# Editing a nanobody against a DUF3783 domain-containing protein

Target, a DUF3783 domain-containing protein from Candidatus Epulonipiscium sp.: MTFQKVDPMNNRPSEDPKVLLIYGYTNGELDSLISFLNMHNHEYILVSSEQTGLTLEELITQKSVQQDPVPIPLQRTIVISGYSQQELHMFLQNLKTLNVHRPIMATVTPTSKKWAFGNLVKELMLEHAQMSKQHPSLKKNN

Starting nanobody, numbered sequentially along the chain: QVQLVESGGGLVQAEGSLRLSCLVSGDISSIVSMGWYRQAPGKQREFVARIFNGGSTQYADSVRGRFTISKDNSKKTLYLQMGSLQPEDTAVYYCRLNGYGEYWGQGTQVTVSS

Modelled complex:
């Protein structure tokens, strides 16, 4: 989807790169997801189990870094970088039409970009479990 | 600050080959990936190929095996080698940089005659 909201400031470095980090999907499920992403012109990077020790920023920039993996389960995860709120909404709506298991999700932030991918996944799994026992609004104050 | 200039388009017969170039100028310190998109008359712009900083590549199904994306970092140039061209490949081809900001070239016309 393309909006006319891309303005003259598009040439300024003001947002993280538009890319999805994909982890935990395999075989035919992964093939289905990739076909969906290509159909909707989403840029993506497939994160491997050997790369879970890299930070989000390192994965996105693909700078050569040697780092031991963070051991995590094969948890279906999509980390979203550089999307506007409208782009995110449309992505999530379109994703619901795809017959794949639901991922846990996060966006790239100034804080999260410096986390190792595997540590972020651990935090997301813990946060997901906690949200089933707490009101989300108490957790998210400005 | 970043400028993209495509070249190498033109008229070619079916089964022929072309090599597109995209010369990048300006500050490219934050580039994540570089790629090619195309738009045929009456169709939406569609992804063709991309190459990431680390060298990994991705291709649309319609071009896999026929097109090859590459880059020369010393010349700041992105390439698309197009082989086995068919009339359906006729389109304006656009270079795109993704990183801090999104940058597009002006496009270069590729016309494949039968």
């Amino acid at each position: 989807m393309t909006f006319q909201k891309v303005d003259p400031m598009n040439n300024r470095p003001s947002e993280d790169p538009k890319v999805l980090l994909i982890y935990g999907y395999t075989n035919g499920e992964l093939d289905s997801l990739i076909s969906f992403l290509n159909m909707h012109n989403h840029e993506y990077i497939l994160v491997s189990s050997e790369q879970t020790g890299l930070t989000l920023e390192e994965l996105i920039t693909q700078k050569s870094v040697q780092q031991d993996p963070v051991p995590i389960p094969l948890q279906r995860t999509i980390v979203i970088s550089g999307y506007s709120q409208q782009e995110l909404h449309m992505f999530l709506q379109n994703l619901k039409t795809l017959n794949v298991h639901r991922p846990i999700m996060a966006t790239v932030t100034p804080t999260s970009k410096k986390w190792a991918f595997g540590n972020l996944v651990k935090e997301l799994m813990l946060e997901h479990a906690q949200m089933s026992k707490q009101h989300p609004s108490l957790k998210k104050n400005n | 600050q970043v400028q993209l200039v495509e070249s190498g388009g033109g008229l070619v017969q079916a089964e022929g080959s072309l090599r597109l170039s995209c010369l990048v100028s300006g500050d490219i310190s934050s580039i994540v990936s570089m790629g090619w998109y195309r738009q045929a008359p009456g169709k939406q712009r569609e992804f063709v190929a991309r190459i990431f900083n680390g060298g990994s590549t991705q291709y649309a199904d319609s071009v896999r095996g026929r097109f090859t994306i590459s880059k020369d970092n010393s010349k700041k140039t992105l390439y698309l080698q197009m082989g086995s061209l068919q009339p359906e490949d006729t389109a304006v081809y656009y270079c795109r940089l993704n990183g801090y900001g999104e940058y597009w070239g002006q496009g270069t016309q590729v016309t494949v005659s039968s």

Every structure and binding outcome here is computed rather than measured.

## V32I

In our computational screen, V32I is predicted to strengthen binding. The binder's V32, in CDR1, rests against target P17 and I60. Isoleucine keeps these contacts and also reaches target V19, so its extra carbon probably fills the hydrophobic patch more completely. This variant becomes the best design so far.

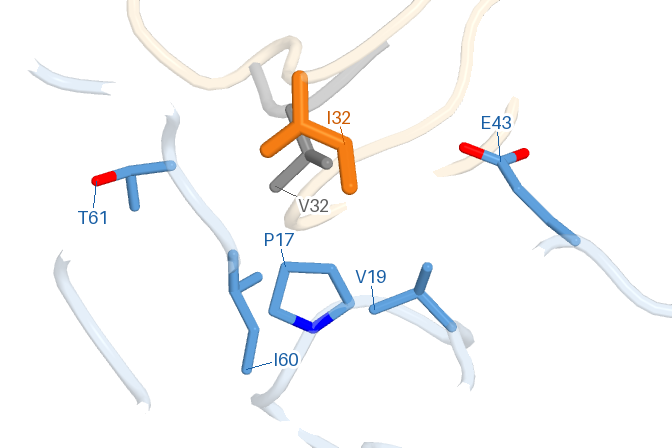
V32I near target P17, V19 and I60, with the old side chain gray, the new one orange and target residues blue. Here and below, any dashes link polar atoms that lie close in one sampled model; the text follows the consensus of the predictions, so the two can differ.

## Y59S, R96Y, N98H and Y100E

Introducing these edits is expected to lower binding sharply, and the binder can no longer be placed reliably. Previously, its CDR3 offered a salt bridge from R96 to target E43, hydrogen bonds from N98 to target E43 and the K18 backbone, and Y100 packing against target E15, D16 and P17. Binder Y59 only grazed target N38. Removing a positive charge and putting glutamate beside acidic residues could both hurt, but neither is isolated. The variant is dropped.

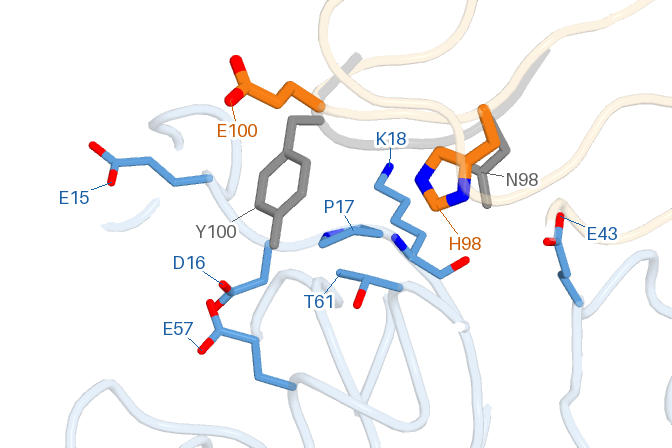
N98H and Y100E laid onto the earlier pose, near target E15, D16, P17, K18 and E43.

## N53Q

With N53Q, the binder's predicted hold on the target loosens greatly, leaving no dependable docked position. N53, in CDR2, only brushes target T61 and Q62, so lost contacts do not explain this. The longer amide may fit the loop poorly. N53 stays.

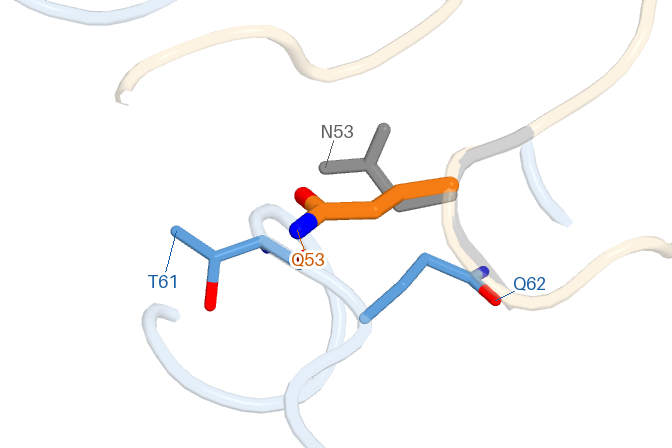
N53Q laid onto the earlier pose, beside target T61 and Q62.

## I32V and G99S

The modelled interface after I32V and G99S is plausibly far less stable, and its geometry becomes uncertain. Valine removes the carbon that brought the binder to target V19, while serine replaces a CDR3 glycine that skims target P17. Either could contribute, and neither is kept.

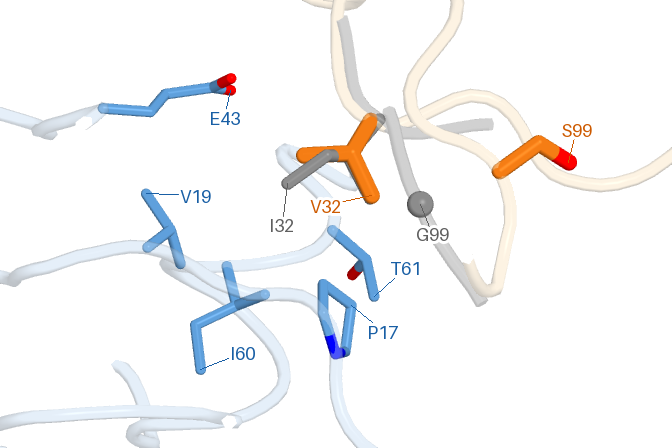
I32V and G99S laid onto the earlier pose, near target P17, V19 and I60.

## G99S

G99S alone is predicted to weaken binding greatly, again with no reliable placement. It is therefore enough to spoil this design even with I32 present. The binder's faint contact with target P17 offers little explanation, though this version of CDR3 may need glycine's backbone freedom. The edit is set aside.

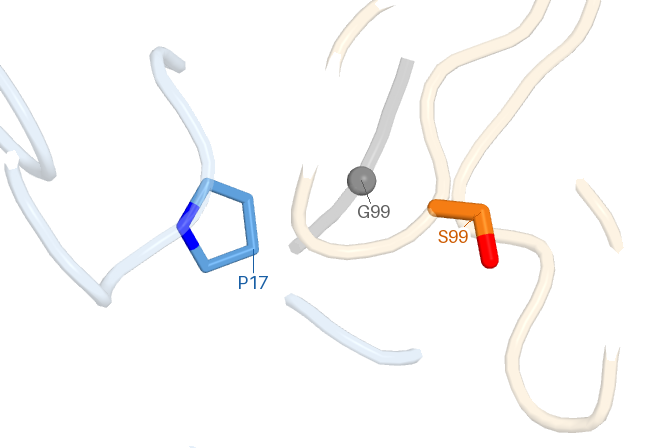
G99S laid onto the earlier pose, beside target P17.

## I32Y, G54S, S56N and N98R

Introducing this set is expected to lower binding substantially. Binder Y32 touches target P17 and T61 but gives up V19 and I60. Binder R98 keeps the hydrogen bond to the target's K18 backbone and packs against K18 and E43, but loses the hydrogen bond to E43. Binder S54 gains a hydrogen bond to target Q62, while N56 remains marginal.

Elsewhere, the binder loses R50's salt bridge and F52's packing with target E43. The bulkier residues may disturb the fit around this glutamate, though no edit can be singled out. The variant is dropped.

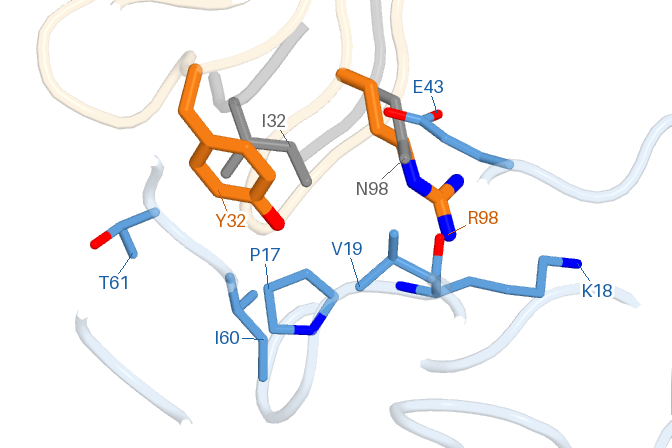
I32Y and N98R near target P17, K18, V19, E43, I60 and T61.

## G54N, S56T, G99S and Y100R

With these edits, the modelled hold on the target tightens. Binder N54 packs against target Q62, which glycine hardly reached, while T56 has no lasting contact. Binder R100 trades tyrosine's broader packing for contact with target E15 alone, and its positive charge may suit that acidic loop. Framework Y37 also gains packing against target N41.

Binder S99 lightly touches target D16 and P17. G99S was damaging alone, so its effect appears to depend on the accompanying edits. Credit belongs to the combination, which becomes the best design so far.

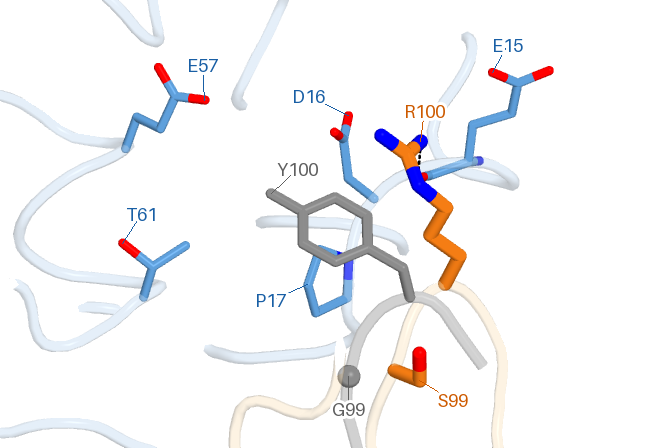
Y100R and G99S near target E15, D16 and P17.

## I32V

The predicted interface after I32V is much less stable. Binder V32 still meets target P17 and I60 but loses V19, and new packing between binder N98 and target P17 does not compensate. This mirrors the first variant and supports the inference that reaching V19 matters. I32 is retained.

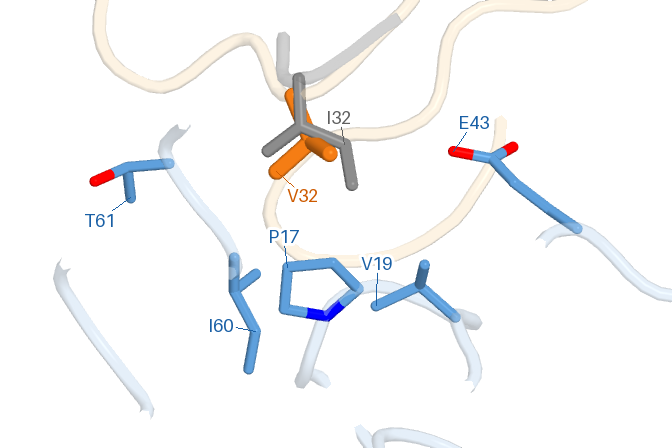
I32V near target P17, V19 and I60.

## R50N and F52L

In the screen, this CDR2 pair is predicted to strengthen binding. Binder N50 replaces arginine's salt bridge and packing at target E43 with a hydrogen bond. Binder L52 packs only against target I45, whereas phenylalanine also touched E43 and Q62.

Elsewhere, binder N54 gains a backbone hydrogen bond with target Q62 and framework D61 bonds to target S35, while binder N98 stops packing against E43. Smaller side chains may let the surrounding surfaces settle together. The pair is carried forward in the new best design so far.

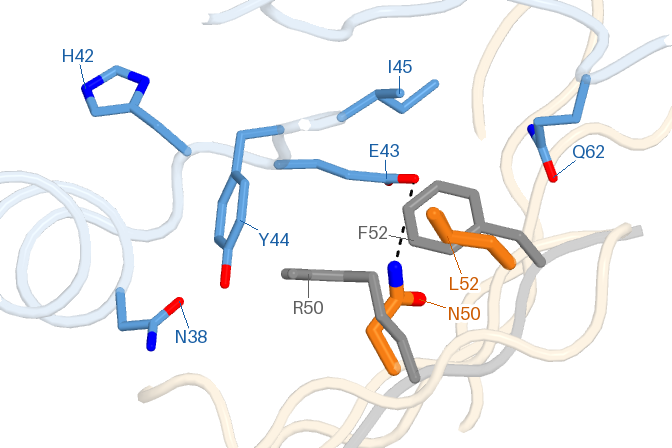
F52L and R50N near target E43, Y44, I45 and Q62.

## N50H, L52W, S99F and G101N

Introducing these edits is expected to lower binding steeply, with no trustworthy arrangement of the complex. Rings replace the binder's N50, which bonded to target E43, its L52, which lay against target I45, and its S99, which skimmed target D16 and P17. Binder G101 had no regular contact. Crowding is plausible but cannot be assigned to any one position. None of the edits is kept.

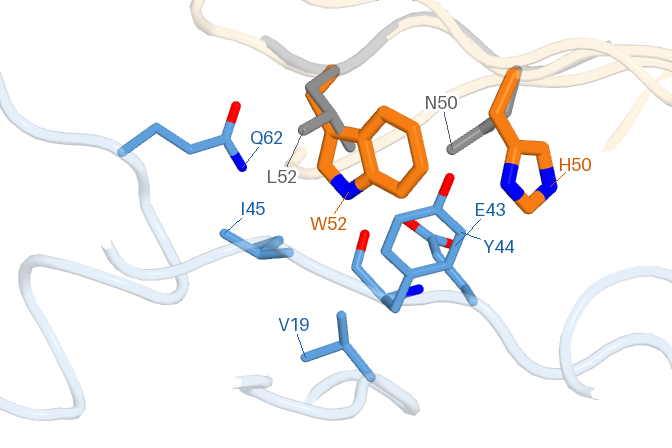
L52W and N50H laid onto the earlier pose, near target E43, Y44, I45 and Q62.

## S99N

With S99N, the predicted hold is essentially unchanged. The binder's serine grazes target D16 and P17, and asparagine grazes only P17. In this version of the loop, either small polar residue seems acceptable. S99 stays.

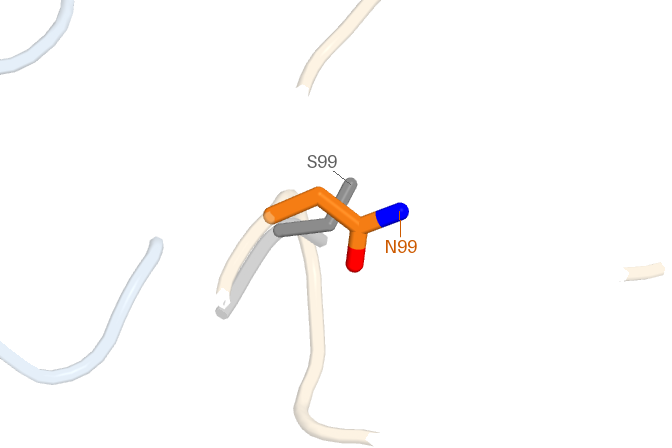
S99N, with no target residue close enough to be drawn.

## I32V, S33H, N54T and Y59S

The computed interface after these edits is far less stable, and no convincing docking emerges. Each replaces a binder residue in contact with the target: I32 at the hydrophobic patch, S33 bonding to E43, N54 against Q62, and Y59 in a backbone hydrogen bond with N38. I32V has already hurt on its own, but the share of the others is unknown. The variant is dropped.

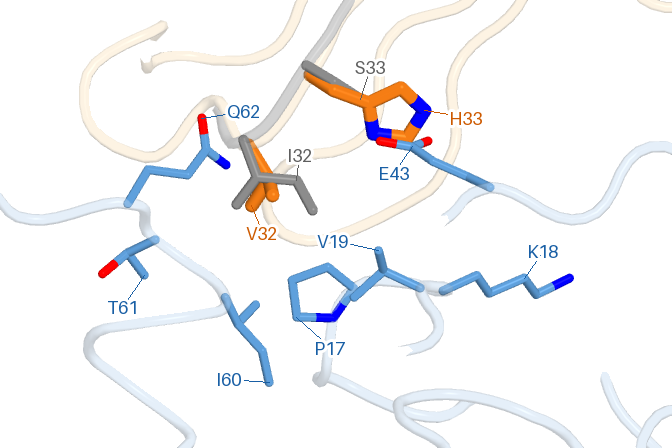
I32V and S33H laid onto the earlier pose, near target P17, V19, E43 and I60.

## R96L

R96L is predicted to weaken binding greatly. Leucine cannot form the salt bridge that binder R96 makes with target E43. The nanobody adopts a different pose, with L96 against target P71, suggesting that the charge pair helps fix its orientation. R96 is retained.

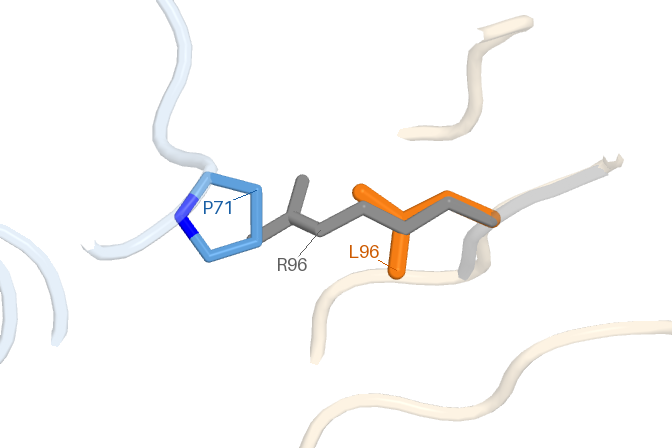
R96L near target P71, with the old binder laid onto the new pose.

## L52F

Introducing L52F is expected to lower binding. The binder's phenylalanine keeps target I45 and regains E43 and Q62, while binder N98 and E102 pick up packing against target P17 and K18, respectively. However, the hydrogen bonds from binder N50 to target E43 and from binder D61 to target S35 disappear. The ring may obstruct these polar pairings, so added packing need not help. L52 stays.

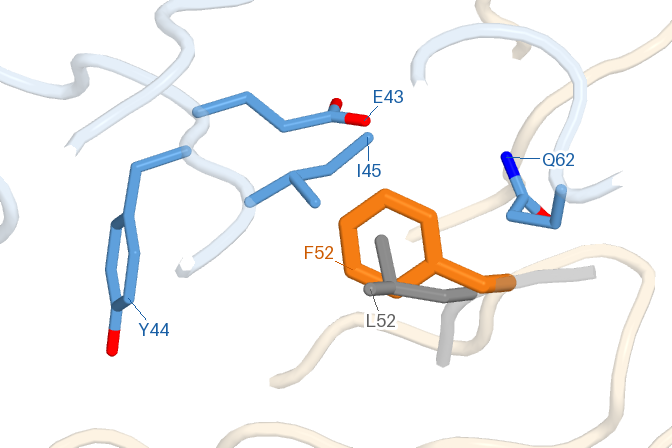
L52F near target E43, Y44, I45 and Q62.

## S33R and G101L

With S33R and G101L, the modelled hold loosens markedly, and the binder's position is unresolved. Binder S33 had a hydrogen bond to target E43, whereas G101 had no persistent contact. Arginine complements glutamate's charge but may be too long here, and leucine could instead distort CDR3. The effects cannot be separated, and both edits are dropped.

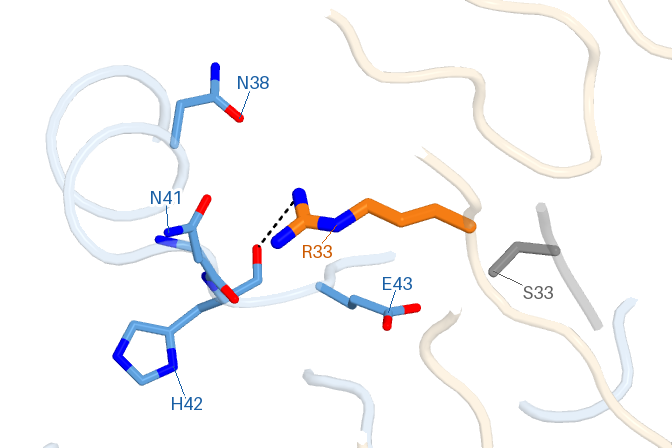
S33R near target N38, N41, H42 and E43.

## N53T and Y103W

The predicted interface after N53T and Y103W is about as stable as before. Binder T53 preserves the backbone hydrogen bond with target Q62 and adds packing there. Neither aromatic residue at binder position 103 steadily contacts the target. Compact threonine appears tolerated where glutamine, in an earlier design, was not. Without a clear gain, neither edit is carried forward.

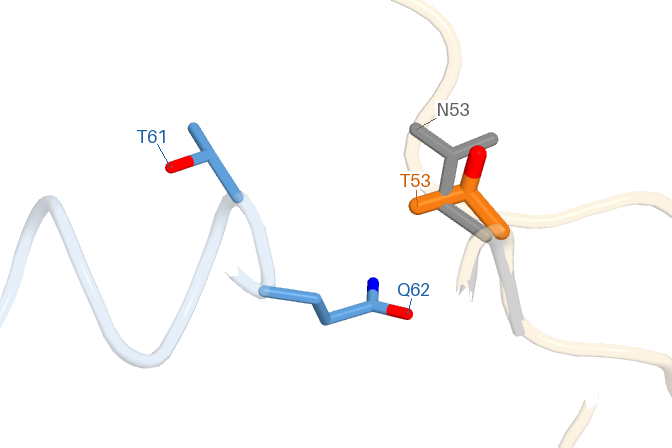
N53T beside target T61 and Q62.

## The best design overall

The best design carries V32I, R50N, F52L, G54N, S56T, G99S and Y100R. It is predicted to bind far better than the starting nanobody, with a confidently modelled interface.

Final sequence: QVQLVESGGGLVQAEGSLRLSCLVSGDISSIISMGWYRQAPGKQREFVANILNNGTTQYADSVRGRFTISKDNSKKTLYLQMGSLQPEDTAVYYCRLNSRGEYWGQGTQVTVSS

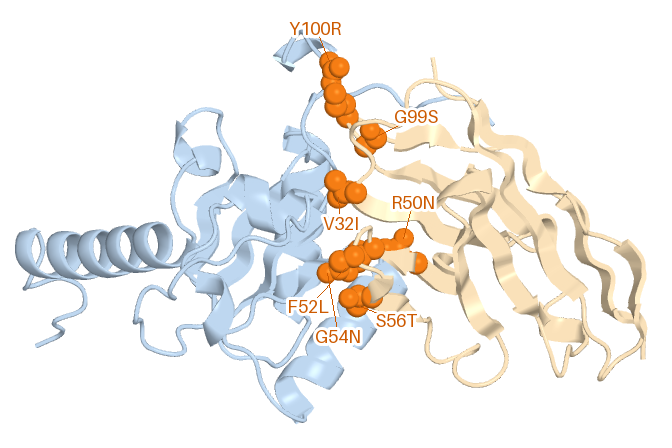
The final complex, with the target pale blue, the binder pale orange and side chains that differ from the start as orange spheres.

## What this target wants from a binder

The predictions favor a polar network around target E43: a salt bridge from binder R96 and hydrogen bonds from the compact S33, N50 and N98. Beside it, they favor closely sized aliphatic side chains, with binder I32 against target P17, V19 and I60, and binder L52 against target I45.

Around this core, compact polar residues at binder positions 53 and 54 meet target Q62, binder Q58 engages target Y44, and binder E102 pairs with target K18. Binder Y37, R45, F47, Y59 and D61 cover the target's S35, N38 and N41. Most of these outer contacts are not tested individually.

The predictions argue against shortening binder I32, replacing R96 with a hydrophobic residue, restoring phenylalanine at 52 alongside N50, or lengthening N53 to glutamine. Combinations that put bulky residues around target E43 also fare poorly. Binder position 99 calls for care, since serine is accepted there only in the company of other edits.